The target was a DUF1330 domain-containing protein from Nocardia, and the binder was a 73-residue minibinder built mainly from helices. Every structure and every outcome described here was computed: the changes in binding are predictions, and none was measured.

Target sequence: MIDTSKPLRGGRSYGMAAYVVVEAEVHDEQVGLAYWKLAEPSIRQYGGRYLVAAVPEVLEGDWPGRVVVLEFPDLDQVRAWYDSPEYRAAREIRKSGVTVRLVFAEGM

Starting design: NKERKERLEKLFSQAMELLEEMLKEAREEGGEDEDENLYEALRAVIRFVDFVLPEDEAREMVKMIEEKVKKLQ

The predicted pose of the binder on its target:
């Protein structure tokens, strides 16, 4: 059992952080670069940060691409980011060379 | 082959350009710790290289970038 005698200061809902999990395959490296150059700053602009960006060790099932895990302050920020003009530009660019499976959910 | 070499050389140049752009941005945002600026920029560029390249080529390119950065310091 996690020690609950030391609650987090501020009383914020820290278990309410939101996470984005991405499986990404880069088919065209130049498209990947163009996508990265737009996507990465958009994440920071909306309060996100990278927790994982790696070639995964696949234990079960299919995961042909990279794994990226992002953390945002809450679901509202994830939604704002995903539909932002900045990330929409990245989403358009990636269509020609990067395949993604992208989900988000609230953390515990 | 020649096409693979040209491809990787182009991407290496683009990665180094990205590094320089990130260092410039860090200074403009008031970052005065150049060692910290370089560390964060290098981490971001490595994430980019790992994202776009197959694992073996990414590993090789990261080594090239790290060696180049050491010579610039």
């Amino acid at each position: 059992m996690i020690d609950t005698s030391k609650p987090l200061r501020g009383g914020r809902s820290y278990g309410m952080a939101a996470y984005v999990v991405v499986e990404a395959e880069v088919h065209d490296e130049q498209v990947g670069l163009a996508y990265w150059k737009l996507a990465e700053p958009s994440i920071r602009q909306y309060g996100g940060r990278y927790l994982v960006a790696a070639v995964p060790e696949v234990l079960e099932g299919d995961w042909p691409g990279r794994v990226v895990v992002l953390e945002f302050p809450d679901l509202d920020q994830v939604r704002a980011w995903y539909d932002s003009p900045e990330y929409r530009a990245a989403r358009e660019i990636r269509k020609s060379g990067v395949t993604v499976r992208l989900v988000f959910a609230e953390g515990m | 082959n020649k096409e693979r070499k040209e491809r990787l050389e182009k991407l290496f140049s683009q990665a180094m350009e990205l590094l320089e752009e990130m260092l410039k941005e860090a200074r403009e945002e008031g970052g005065e710790d150049e060692d910290e600026n370089l560390y964060e920029a290098l981490r971001a560029v490595i994430r980019f290289v790992d994202f776009v390249l197959p694992e073996d080529e990414a590993r090789e390119m990261v080594k090239m970038i790290e060696e180049k950065v050491k010579k610039l310091q």

The starting design was modelled against a target surface made of one helix and the neighbouring strands. The helix offered a mixed face: Glu29, Gln30 and Glu40 are polar or acidic, Lys37 and Arg44 are basic, and Leu33, Tyr35 and Trp36 are largely hydrophobic. The strands added Ala24, Val26, Arg66 and Val68. On the binder's first helix, Arg7 formed a salt bridge with target Glu29, while Gln14 hydrogen-bonded to target Gln30 and lay against Leu33. On its second helix, Arg47 paired with target Glu40 and covered Trp36, Phe48 contacted Leu33 and Trp36, and Phe51 filled a pocket lined by Ala24, Val26, Tyr35 and Trp36. Leu53, in the loop that follows, touched target Glu29.

If R47D/L53I was introduced into the binder, binding to the target was predicted to weaken. Arg47 had bridged to target Glu40 and rested on Trp36, Tyr50 and Ala53; Asp47 kept only the Trp36 contact. Ile53 preserved the contacts of Leu53 with target Glu29 and Arg66. A likely reason is that a short acidic side chain could not replace the salt bridge to acidic Glu40, although the two mutations were not separated. The starting design remained the running best.

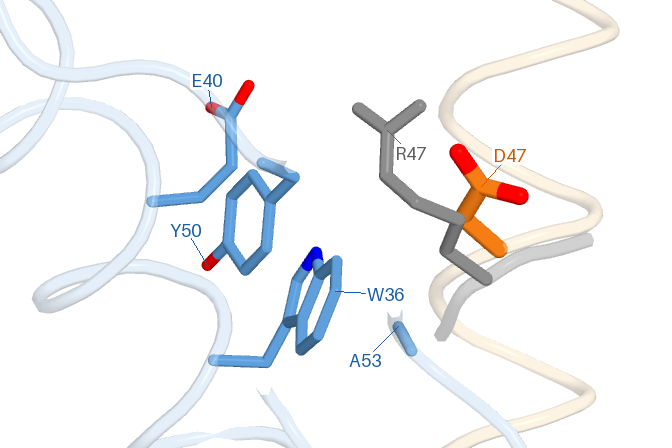
Close-up of R47D, with the old side chain in gray, the new one in orange and target residues Trp36, Glu40, Tyr50 and Ala53 in blue. Only one of the repeated predictions is pictured each time, with dashes for its possible hydrogen bonds; the discussion ignores those that don't recur across predictions.

Against the target, F48G made for a much better binder, by prediction. Phe48, on the second helix, had lain against target Leu33 and Trp36, and Gly48 gave up nearly all of that contact. Meanwhile Leu11, on the first helix, gained contacts with target Glu29, Gln30 and Leu33. Removing a bulky ring may have let the helices settle closer to the target, with Leu11 taking over part of the hydrophobic surface. F48G was carried forward as the new running best.

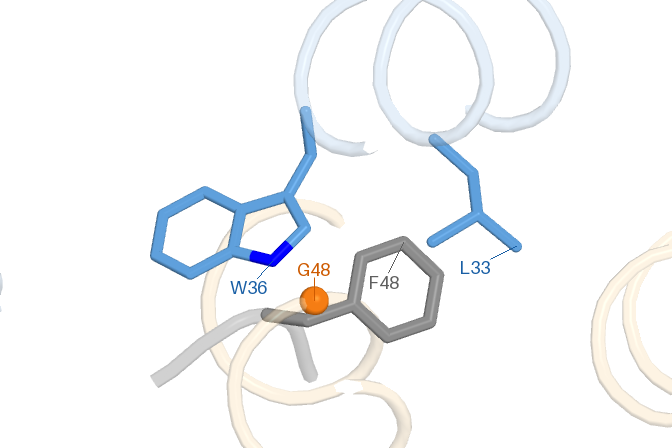
Close-up of F48G beside target residues Leu33 and Trp36.

The next variant carried E21K/P54V, and the verdict was strongly destabilizing for predicted binding. Glu21, on the first helix, had formed a salt bridge with target Lys37; Lys21 made no lasting contact. Position 54, in the loop, sat at the edge of target Arg66 before and after. Contacts from Leu11 and Gln14 to target Gln30 also disappeared. Placing a positive charge near Lys37 probably contributed, but the share due to P54V is unknown. Neither mutation was kept.

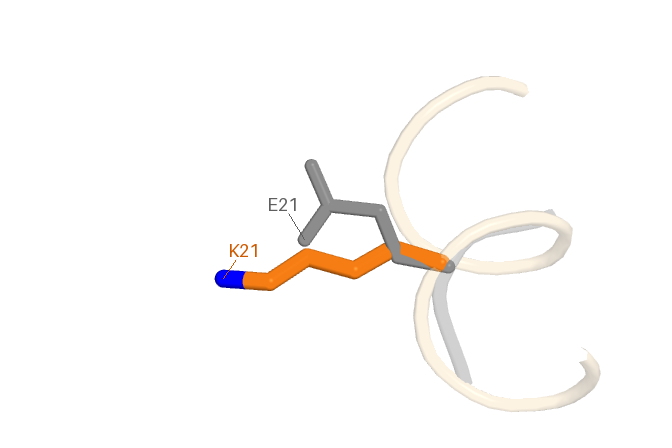
Close-up of E21K, with the old binder laid onto the new pose and no target residue near enough to be drawn.

Judged against the running best, L11Q/V49M conferred greatly diminished predicted binding to the target. Leu11 had covered target Glu29, Gln30 and Leu33; Gln11 retained only a hydrogen bond to Glu29. Position 49 lay at the margin of Leu33 in both versions. Gln14 lost its contacts with Gln30 and Leu33 as well. The polar side chain was presumably a poor substitute for Leu against hydrophobic Leu33, though V49M was not tested alone. The running best was unchanged.

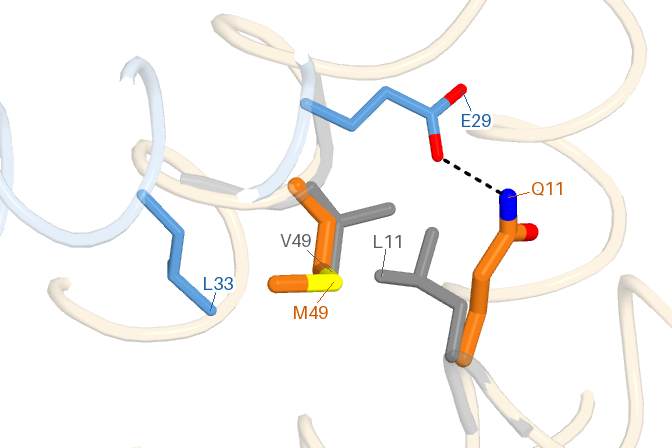
Close-up of L11Q/V49M near target residues Glu29 and Leu33, with the old binder laid onto the new pose.

Variant R7F/F51A, scored against the target, showed a large predicted loss in affinity. Phe7 replaced the salt bridge of Arg7 to target Glu29 with plain contact on Glu29 and Gln30, while Arg4 picked up a salt bridge to the same Glu29. At position 51, Phe had contacted Ala24, Val26, Trp36 and Arg66; Ala51 reached only the fringes of Val26 and Arg66, and its backbone hydrogen bond to Arg66 was gone. The emptied hydrophobic pocket is a plausible cause, although both mutations were present. The pair was discarded.

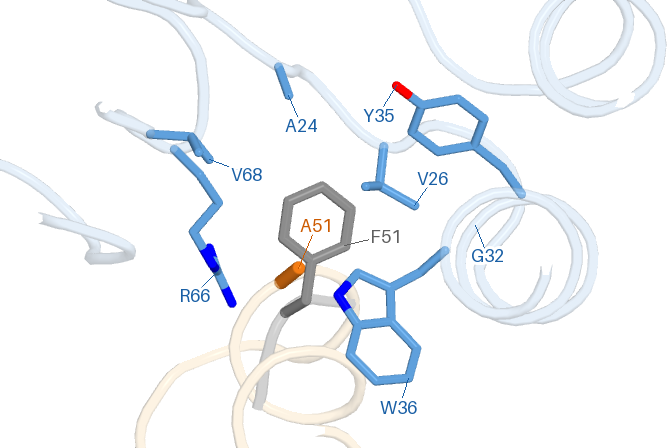
Close-up of F51A with target residues Ala24, Val26, Gly32, Tyr35, Trp36, Arg66 and Val68.

If R47E/D50Y was introduced, binding to the target was predicted to improve. Arg47 had paired with target Glu40; Glu47 still covered Trp36 but now placed a like charge close to Glu40. Tyr50 made a backbone hydrogen bond to target Arg66, where Asp50 had made only marginal contact. Phe51 regained Tyr35, and Arg4 formed a salt bridge with target Glu29. These gains may have outweighed the unfavorable charge at position 47, but the contributions of the two mutations cannot be divided. Both were carried forward in the new running best.

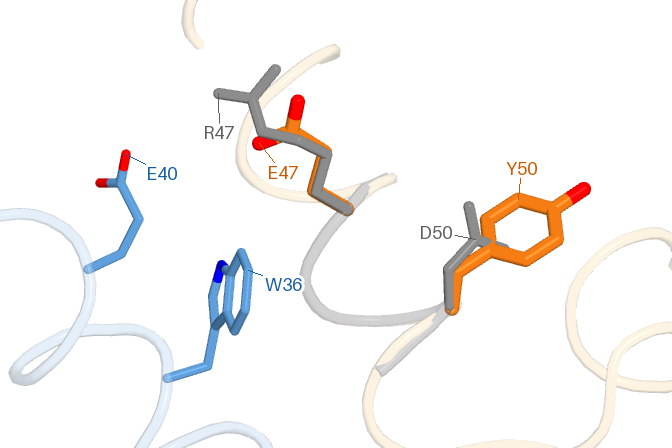
Close-up of R47E/D50Y with target residues Trp36 and Glu40.

Against the target, K10I/F51Y made for a worse binder, by prediction. Tyr51 kept every listed contact of Phe51: Val26, Tyr35, Trp36 and Arg66, including the backbone hydrogen bond to Arg66. Position 10 remained peripheral to target Gln30, but Gln14 lost its hydrogen bond to that residue. The added hydroxyl may have suited the hydrophobic pocket poorly; the contacts alone do not settle it, and K10I may have shared in the effect. The running best stood.

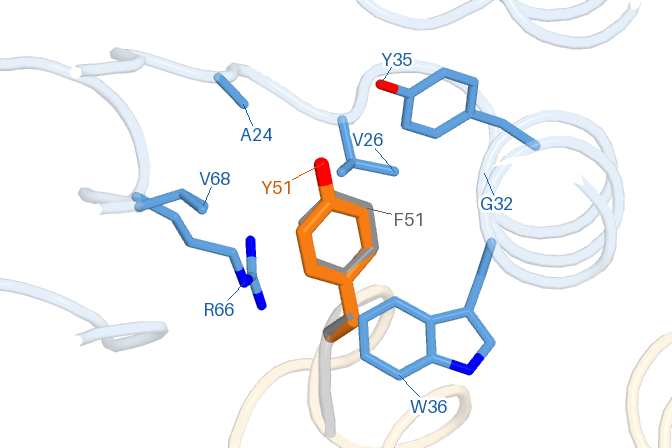
Close-up of F51Y with target residues Ala24, Val26, Gly32, Tyr35, Trp36, Arg66 and Val68.

The next variant carried L11F alone, and the verdict was destabilizing for predicted binding. Leu11 had touched target Glu29, Gln30 and Leu33; Phe11 held Glu29 and Leu33 but not Gln30. Elsewhere, Arg4 lost its salt bridge to target Glu29 and Val52 lost contact with Val26. The larger aromatic ring was probably harder to accommodate than Leu in this space. Leu11 was retained.

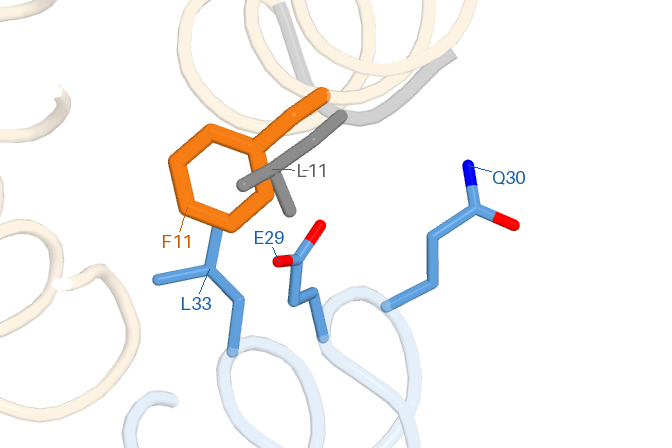
Close-up of L11F with target residues Glu29, Gln30 and Leu33.

Judged against the running best, M22F/A44G conferred improved predicted binding to the target. Met22, near the end of the first helix, had made no lasting contact, whereas Phe22 covered target Trp36, Lys37 and Pro41. Gly44, on the second helix, made a backbone hydrogen bond to Trp36, which Ala44 had only approached. Binder Glu25 and Glu29 both formed salt bridges with target Arg44. The new aromatic contact offers a reasonable explanation, but neither mutation was isolated. Both were carried forward.

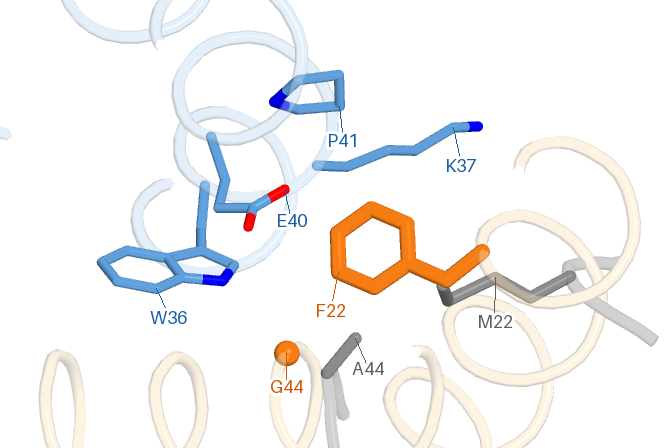
Close-up of M22F/A44G with target residues Trp36, Lys37, Glu40 and Pro41.

Variant L18I, scored against the target, showed essentially no predicted change in affinity. Leu18 sat midway along the first helix against target Leu33 and Lys37, and Ile18 touched the same two residues. The only listed loss was the contact between binder Glu25 and target Pro41. Two hydrophobic side chains of equal size were apparently interchangeable here. The running best kept Leu18.

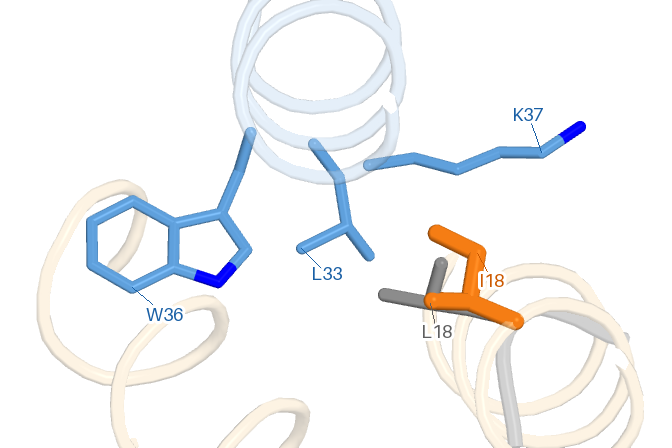
Close-up of L18I with target residues Leu33 and Lys37, and with Trp36 nearby.

If L53K was introduced into the binder, binding to the target was predicted to weaken greatly. Lys53 kept the Glu29 contact and the backbone hydrogen bond to Arg66, and even added a salt bridge to Glu29. However, Arg7 lost its own salt bridge to that residue, and Leu11 lost contact with Glu29 and Gln30. The new charge probably competed for a partner that was already satisfied. The mutation was rejected.

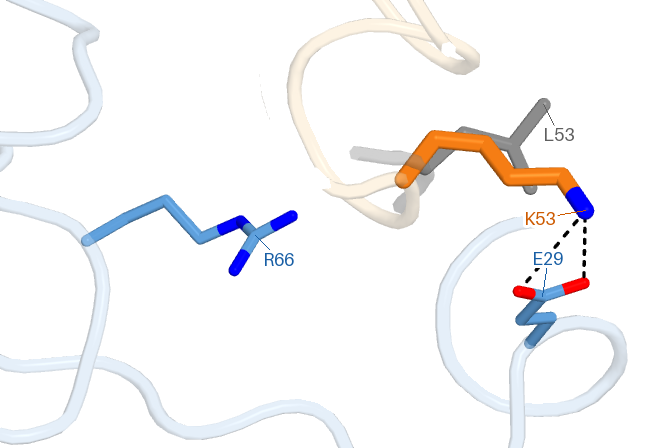
Close-up of L53K with target residues Glu29 and Arg66.

Against the target, L11W/A26L made for a worse binder, by prediction. Trp11 held Glu29 and Leu33 but lost Gln30, which Leu11 had covered. Leu26, farther along the first helix, gained contact with target Arg44, where Ala26 had made none. Leu18 lost Leu33, and Gln14 no longer lay against Gln30. The bulk of Trp11 was a likely liability, although this pair did not isolate it. The running best was unchanged.

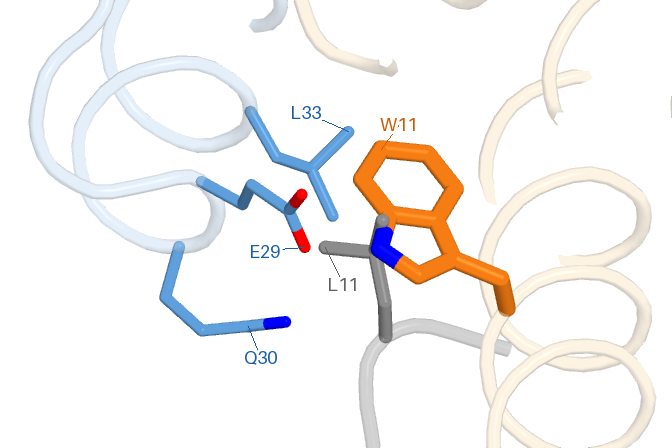
Close-up of L11W, from the variant that also carried A26L, with target residues Glu29, Gln30 and Leu33.

The next variant carried E47R, and the verdict was neutral for predicted binding. Both Glu47 and the restored Arg47 lay against target Trp36, and no salt bridge to Glu40 returned. With the Trp36 contact common to both, the sign of the charge appeared to matter little in this context. Glu47 was kept.

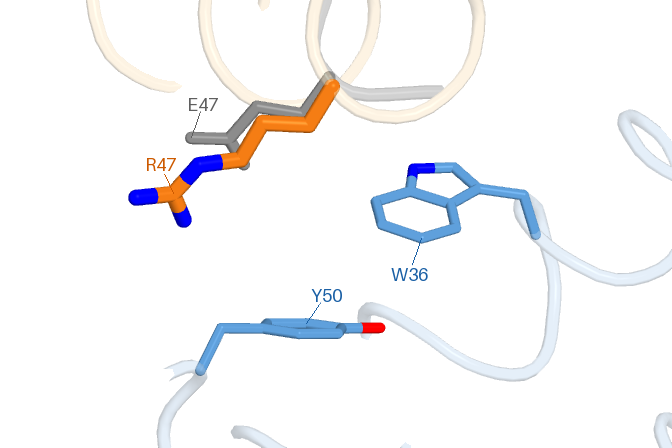
Close-up of E47R with target residues Trp36 and Tyr50.

Judged against the running best, L11W on its own conferred greatly diminished predicted binding to the target. Trp11 touched only Leu33, losing both Glu29 and Gln30, and the contacts of Gln14 with Gln30 and Leu18 with Leu33 were again disrupted. This isolated the Trp substitution as harmful, probably through its size. The loss was larger than with A26L present, so Leu26 may have offset part of the damage. Leu11 stayed.

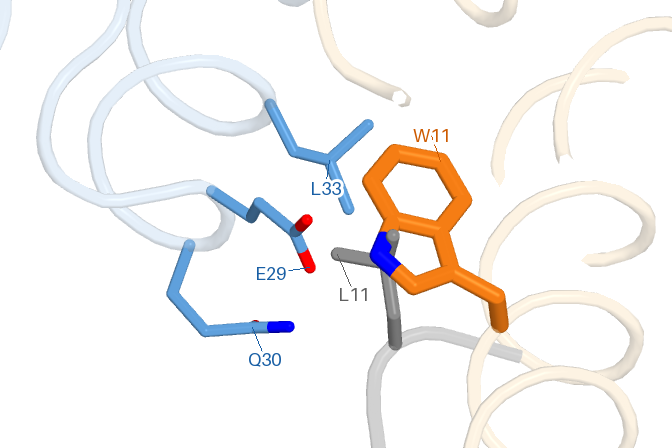
Close-up of L11W as a single mutation, with target residues Glu29, Gln30 and Leu33.

Variant E25R, scored against the target, showed about the same predicted affinity. Glu25, late in the first helix, had bridged to target Arg44 and touched Pro41. Arg25 kept Pro41 and bridged to Glu40 instead, while sitting close to the like charge of Arg44. One salt bridge was thus exchanged for another, which may explain the balance. The running best retained Glu25.

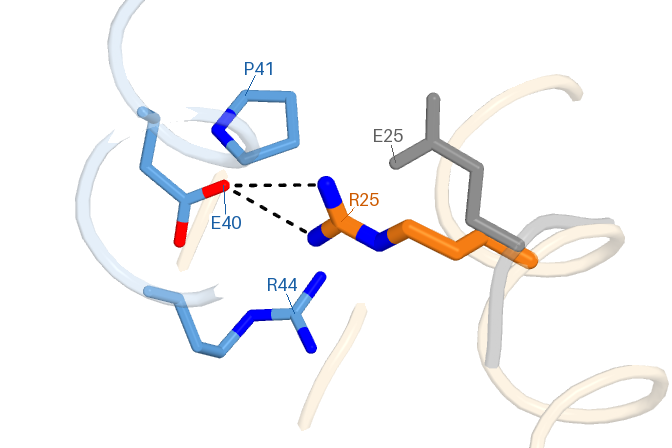
Close-up of E25R with target residues Glu40, Pro41 and Arg44.

If V52L was introduced, binding to the target was predicted to weaken greatly. Val52, on the second helix, had contacted Val26, Glu29, Gly32 and Leu33; Leu52 kept only Gly32 and Leu33, while adding a backbone hydrogen bond to Arg66. Leu11 also lost Gln30 and Leu33. The slightly larger side chain probably disturbed a tightly filled spot beside Gly32. Val52 was retained.

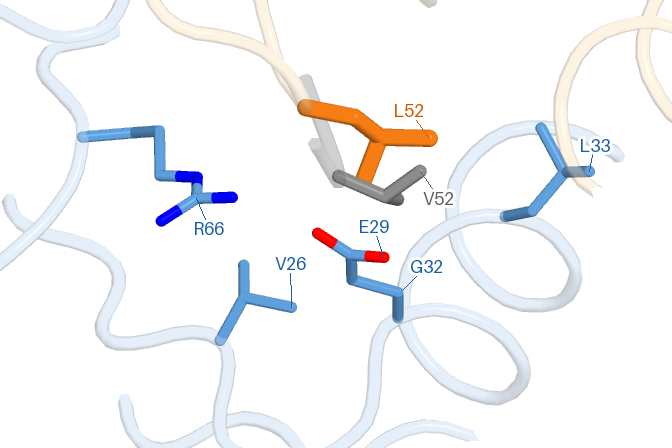
Close-up of V52L with target residues Val26, Glu29, Gly32, Leu33 and Arg66.

Against the target, L11M/Q14Y made for a worse binder, by prediction. Met11 reproduced the contacts of Leu11 with Glu29, Gln30 and Leu33. Tyr14, by contrast, lost the side-chain hydrogen bond of Gln14 to the backbone of Gln30 and only grazed Gln30 and Leu33. The missing contacts at position 14 are the more visible cause, but the mutations were tested together. Neither was adopted.

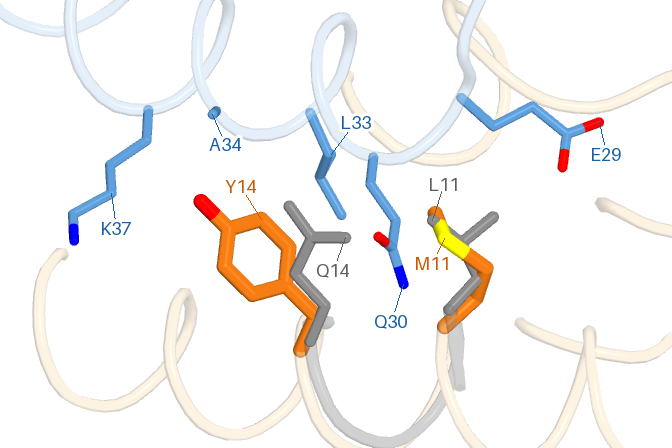
Close-up of L11M/Q14Y with target residues Glu29, Gln30, Leu33, Ala34 and Lys37.

The next variant carried A15S, and the verdict was neutral for predicted binding. Ala15, on the first helix, sat at the margin of target Leu33, and Ser15 did the same. A small hydroxyl at this edge apparently cost little and gained little. Ala15 remained.

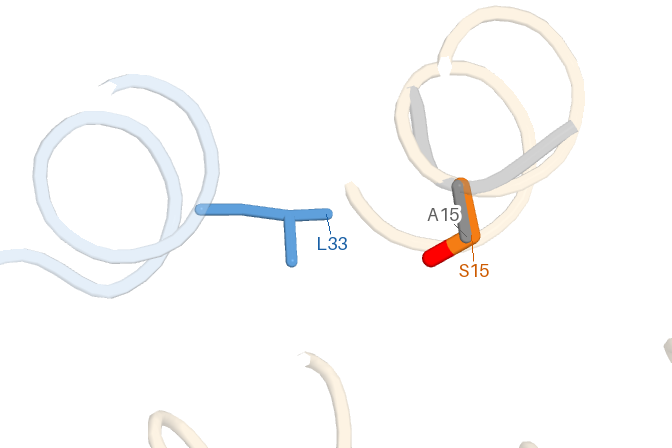
Close-up of A15S with target residue Leu33.

The overall best design therefore combined F48G, R47E/D50Y and M22F/A44G. It was predicted to bind far better than the starting design, through a confidently modelled interface.

Final design: NKERKERLEKLFSQAMELLEEFLKEAREEGGEDEDENLYEALRGVIEGVYFVLPEDEAREMVKMIEEKVKKLQ

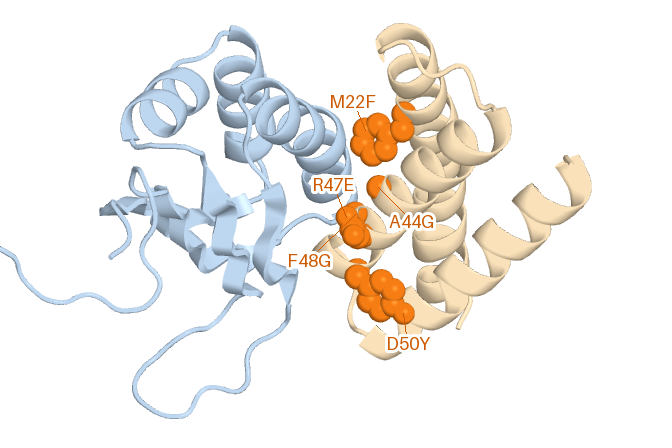
The whole final complex, with the target in pale blue, the binder in pale orange and the side chains that differ from the start shown as orange spheres.

Taken together, the predictions favored a binder that presents compact hydrophobic side chains to the middle of the target helix and places charges at its ends. Leu was preferred at position 11, against Glu29, Gln30 and Leu33: Phe and Trp were each worse alone, and Gln and Met were worse in pairs. Val was preferred to Leu at position 52, beside Gly32. Position 51 favored Phe in the pocket formed by Val26, Tyr35 and Trp36, since Ala and Tyr both accompanied losses, though only in pairs. Gly at position 48 was clearly favored over Phe, while Phe22 and Gly44 were supported only as a pair.

Among polar positions, Gln14 appeared worth keeping for its bond to the Gln30 backbone, and Arg7 for its salt bridge to Glu29, although neither was tested alone. Lys at position 53 was best avoided despite the acidic neighbour. Positions 15, 18 and 25 tolerated the single changes tried, as did position 47 when Glu was exchanged for Arg in the late design. Overall, the predictions advised against extra bulk at positions 11, 48 and 52, and against judging a new salt bridge without checking which existing contacts it displaces.